Biochemist: The target is an HxlR family transcriptional regulator from Mycobacterium sp. 852002-50816_SCH5313054-b.

Target sequence: MALLDLLGRRWAMRVIWELRADELTFRQLQQRCSGVSASALNSRLRELREAGILGRGTDGYRLTEEGRSLLQAYEPLGRWAKRWARRQAGVAV

Starting minibinder: SEAKEMLENFLETVEELKEAIEKASPEELEEAIALAGGTLLGLLFEFDLKFAPNPEAHDKYMPKALKAMKEFLEFVKREREKAAAQ

A model of the two together, with the target as the first chain:
Amino acid sequence: MALLDLLGRRWAMRVIWELRADELTFRQLQQRCSGVSASALNSRLRELREAGILGRGTDGYRLTEEGRSLLQAYEPLGRWAKRWARRQAGVAV
Amino acid sequence: SEAKEMLENFLETVEELKEAIEKASPEELEEAIALAGGTLLGLLFEFDLKFAPNPEAHDKYMPKALKAMKEFLEFVKREREKAAAQ
Repeated sequence: MALLDLLGRRWAMRVIWELRADELTFRQLQQRCSGVSASALNSRLRELREAGILGRGTDGYRLTEEGRSLLQAYEPLGRWAKRWARRQAGVAV
Repeated sequence: SEAKEMLENFLETVEELKEAIEKASPEELEEAIALAGGTLLGLLFEFDLKFAPNPEAHDKYMPKALKAMKEFLEFVKREREKAAAQ
């Protein structure tokens, strides 16, 4: 299972999340991913691009349609589901 | 440690979601699977967001979470096969 192994590598999901709103250059990603080495970030970007999750836009890296689907399906639904489950159990948010 | 606690919560959540899937009616099965998958993926995202800067914690605990996720996916495959065999 190549996709799940890729998503579990350090910084992989963080990079996807940082690209949620805008295109970002390599330097901007490195700044937002505080502590990442240039070598690690370059490897993650290459791997995510080869997997079809991100690509190059006019002004930097961007999520592909597939990458946006992954992020959108997970984050809004997961947060909503946690809040819904807490209400069903009587736990205030 | 906080990373250990997040892994333990992930593993408990996997077991709770397997139980929910086992109890789902045939017409509810795919919705239960989708909600479980989204929940577990969200927890993996939260782990990486928090611990990517910390290779000691990430390298120690993320592989265990991935193993449990892979086993969960095999469990889902079996539950689908059971439903299809009816």

Structural biologist: All structures and outcomes here are computed, and none has been checked by experiment.

Biochemist: Is the binder worse with M62Q in its third helix?

Structural biologist: Yes, it is predicted to bind far worse. M62 rests against target G8, and with glutamine no reliable complex emerges. Glycine leaves an exposed patch of backbone that a nonpolar side chain probably covers better than an amide does.

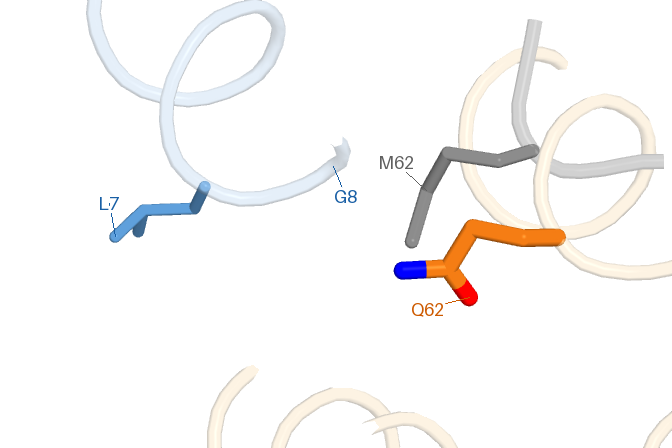
M62Q near target L7 and G8, with the old side chain gray, the new one orange and target residues blue. Here and below, any dashes link polar atoms that lie close in one sampled model; some don't hold up in repeat predictions, and the text doesn't count them.

Biochemist: True or false: L49F, in the second helix, would cost some binding.

Structural biologist: False; predicted binding is about the same. Leucine touches target R14 and W17, while phenylalanine keeps only R14, and binder D48 loses its hydrogen bond to the target's M13 backbone. The starting design remains the baseline.

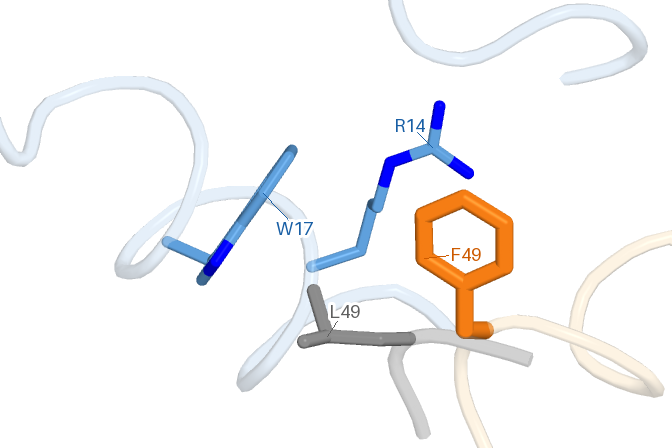
L49F with target R14 and W17.

Biochemist: Which direction does binding move with A52L?

Structural biologist: Sharply downward in the prediction, with no dependable placement. A52, in the loop after the second helix, sits against target W11 and hydrogen-bonds through its backbone to R10. Leucine may be too bulky for that close approach.

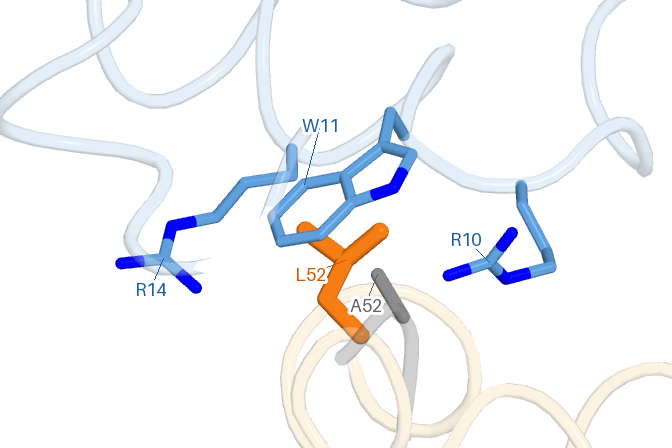
A52L laid onto the earlier design's pose, with target R10, W11 and R14.

Biochemist: Does M62N make a worse binder than the baseline?

Structural biologist: Yes, far worse as modelled, and its position on the target becomes uncertain. Both amides fare badly in place of methionine, suggesting that target G8 needs a hydrophobic cover.

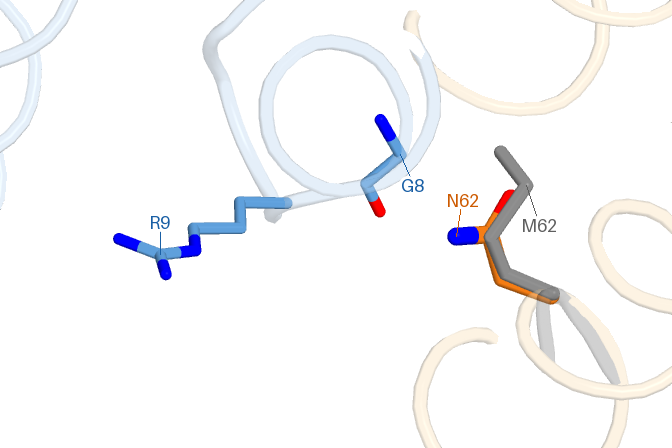
M62N overlaid on the earlier pose, beside target G8 and R9.

Biochemist: True or false: H58F, in the third helix, would sacrifice binding.

Structural biologist: False; it gains predicted binding and becomes the baseline. Histidine touches only target R10, whereas phenylalanine lies along G8, R9 and R10. The larger, nonpolar ring probably covers this stretch of backbone and arginine stems more fully.

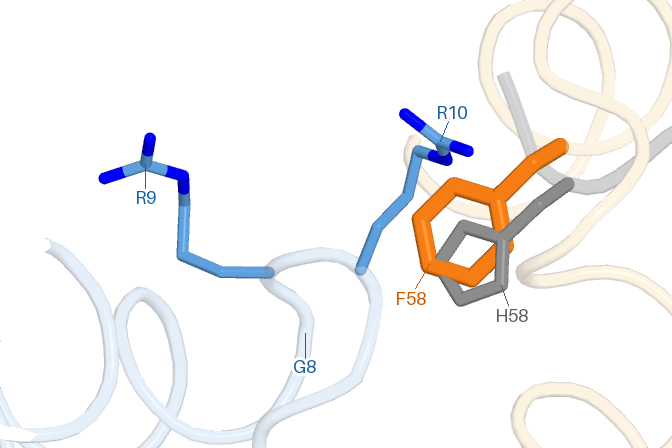
H58F with target G8, R9 and R10.

Biochemist: Where do L35E and G42Y together take binding?

Structural biologist: Downward, by prediction, so neither is kept. In the second helix, L35 has no consistent contact, while glutamate forms a salt bridge with target R83. Position 42 only grazes target Y74, before and after. Binder L49 picks up target W17, but binder D48 loses its packing against W11. I can't apportion the loss, though a new salt bridge evidently guarantees nothing.

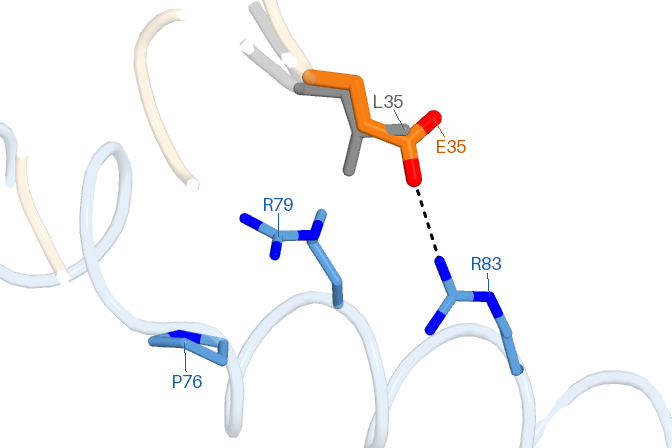
L35E with target P76, R79 and R83.

Biochemist: Is the next candidate, L44I, a poorer binder?

Structural biologist: Yes, far poorer in the model, without a credible bound arrangement. L44 meets target M13 from the second helix. Isoleucine is just as hydrophobic but branches closer to the backbone, which may spoil the fit or strain the helix.

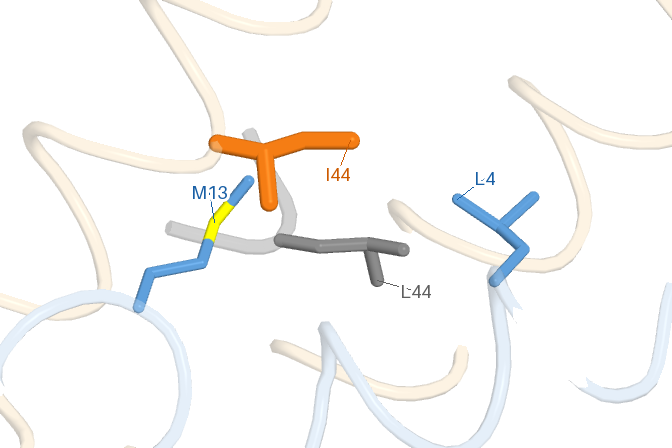
L44I with target L4 and M13.

Biochemist: True or false: F58V with E74L would cost binding.

Structural biologist: True, much of the predicted binding is lost, and no convincing complex forms. Valine probably cannot span target G8 through R10 as the ring does. Binder E74, in the third helix, only brushes target M1, so I suspect F58V, but this pair doesn't isolate it.

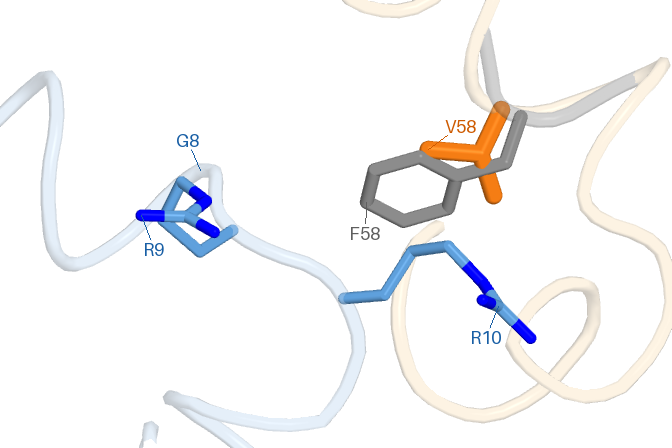
F58V superimposed on the earlier pose, with target G8, R9 and R10.

Biochemist: Which way does binding go with L73M?

Structural biologist: Nowhere much; the prediction stays about flat, and the baseline stands. Either side chain only skims target L4 from the third helix, which may explain the tolerance. Binder L41 loses contact with target Y74, at no evident cost.

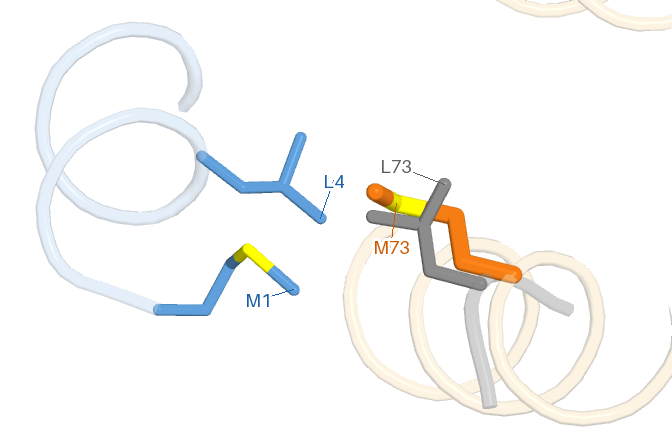
L73M with target M1 and L4.

Biochemist: Is the binder worse with L35E and L44I combined?

Structural biologist: Yes, predicted binding is far worse, and the binder cannot be placed reliably. L35 has no stable contact to lose, and L44I alone does similar damage, presumably by disturbing the fit against target M13. Glutamate provides no rescue.

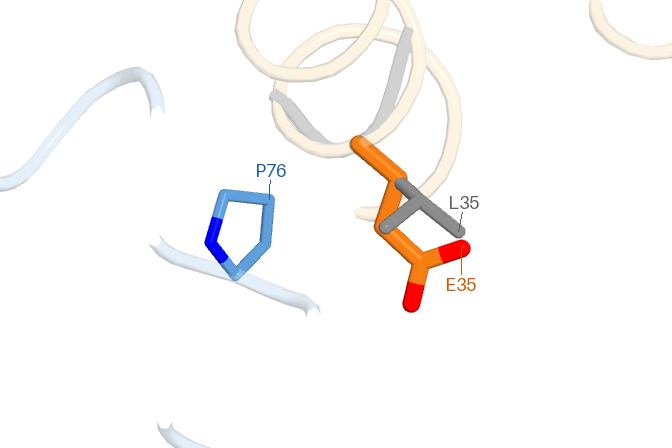
L35E laid onto the earlier pose, near target P76.

Biochemist: True or false: A52Q would give up some binding.

Structural biologist: True; the computed loss is large, with no trustworthy complex. Polar glutamine does as badly as nonpolar leucine, which points to limited room where alanine meets target R10 and W11.

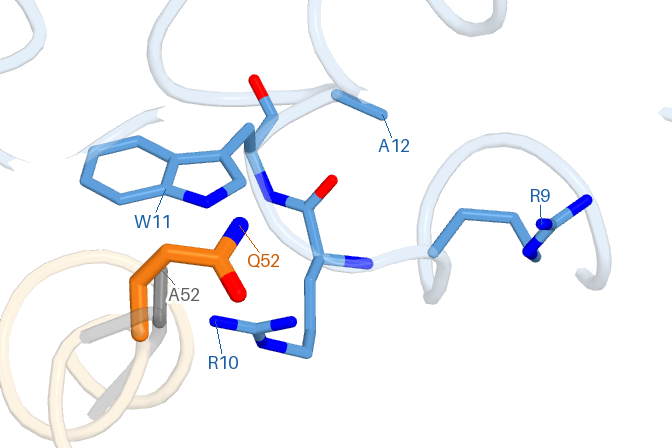
A52Q overlaid on the earlier pose, with target R9, R10, W11 and A12.

Biochemist: Which direction does binding move with D48V?

Structural biologist: Steeply downward as modelled, leaving no settled binding position. From the second helix, D48 hydrogen-bonds to the backbone of target W11 and R14 and nestles against W11 and M13. A carboxylate suits the free backbone NH groups at the start of a helix, and valine would likely bury them without a partner.

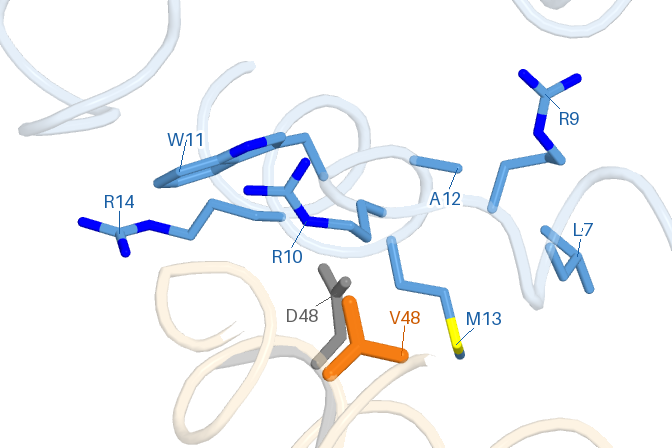
D48V superimposed on the earlier pose, with target L7 and R9 through R14.

Biochemist: Do L35I and A52L together make a weaker binder?

Structural biologist: Yes, much weaker by prediction, again lacking a reliable complex. L35 makes no lasting contact, while A52L repeats the likely crowding at target R10 and W11. That mutation is damaging alone, so we learn little about isoleucine.

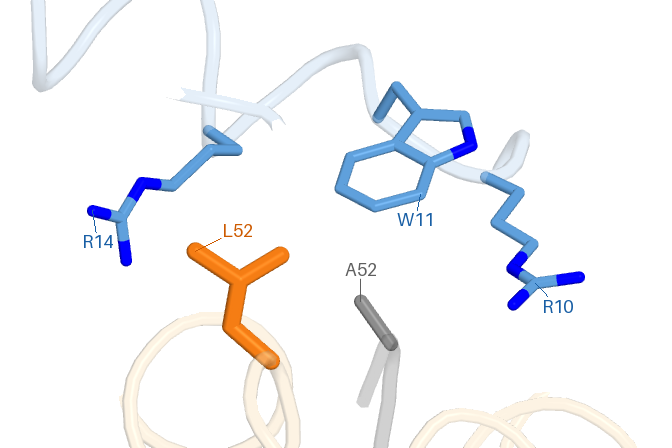
A52L with target R10, W11 and R14.

Biochemist: True or false: L49F would cost binding now that the baseline carries F58.

Structural biologist: False; predicted binding improves, and this becomes the baseline. Here leucine touches only target R14, while phenylalanine reaches W17 too, plausibly a favorable meeting of aromatic rings. The same mutation is neutral alongside H58, so F58 may subtly shift how the binder sits.

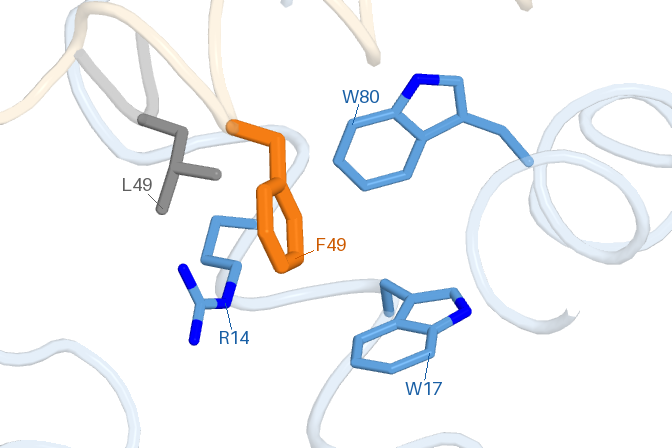
L49F with target R14, W17 and W80.

Biochemist: Where does A52Y send binding?

Structural biologist: Far downward in the prediction, with no believable placement. Tyrosine might stack on target W11 given space, but like leucine and glutamine it probably pushes the loop away, disrupting alanine's backbone hydrogen bond to R10.

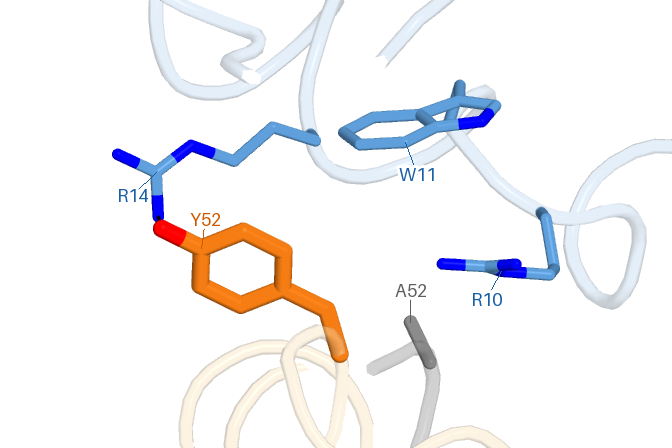
A52Y with target R10, W11 and R14.

Biochemist: Is the binder worse with G42Y and F45Q?

Structural biologist: No, it is predicted to bind better, and both are kept. In the second helix, G42 has no regular contact, whereas tyrosine leans on target L77. Q45 preserves phenylalanine's contacts with target M13, W17 and Y74, and its amide adds a hydrogen bond to Y74. Binder L35 also gains target W80. The slimmer glutamine may make room for tyrosine, but neither mutation appears alone, so the credit belongs to the pair.

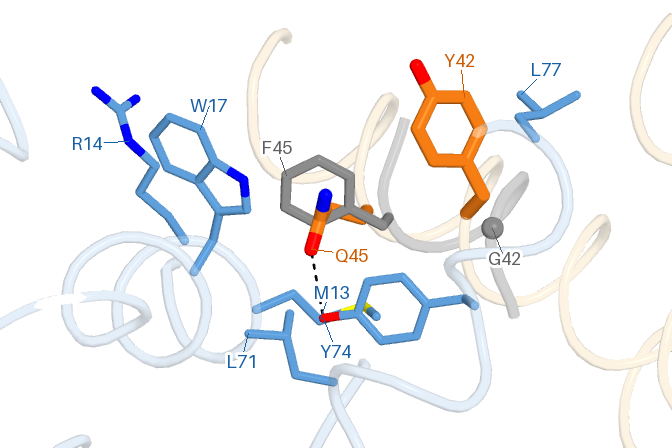
F45Q and G42Y with target M13, R14, W17, L71, Y74 and L77.

Biochemist: Which design is best overall?

Structural biologist: The one carrying H58F, L49F, G42Y and F45Q. Its modelled interface is confident, and it is predicted to bind far better than the start.

Final sequence: SEAKEMLENFLETVEELKEAIEKASPEELEEAIALAGGTLLYLLQEFDFKFAPNPEAFDKYMPKALKAMKEFLEFVKREREKAAAQ

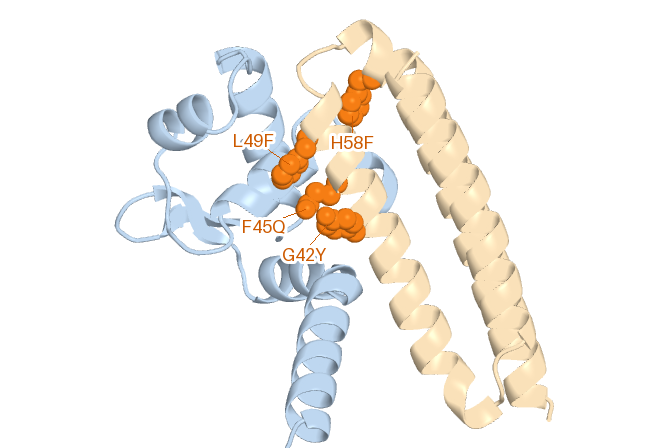
The whole final complex, with the target pale blue, the binder pale orange and side chains that differ from the start as orange spheres.

Biochemist: What does this target want from a binder?

Structural biologist: The predictions favor a close fit around the target's G8 to R14 stretch. On the binder, that means aspartate at 48 to accept backbone hydrogen bonds, a small alanine at 52 beside target R10 and W11, phenylalanine at 58 along G8 to R10, and a hydrophobic methionine at 62 over G8.

On the neighboring target surface, they favor binder F49 against R14 and W17, provided F58 is present, and the Y42 and Q45 pair against L77 and Y74, with L35 reaching P76 and W80. Leucine is preferred at binder position 44, although it makes no direct contact in the final model, while 73 tolerates leucine or methionine.

They argue against bulk at 52, amides at 62, valine at 48 and isoleucine at 44, and against counting on a peripheral salt bridge from 35 to improve binding.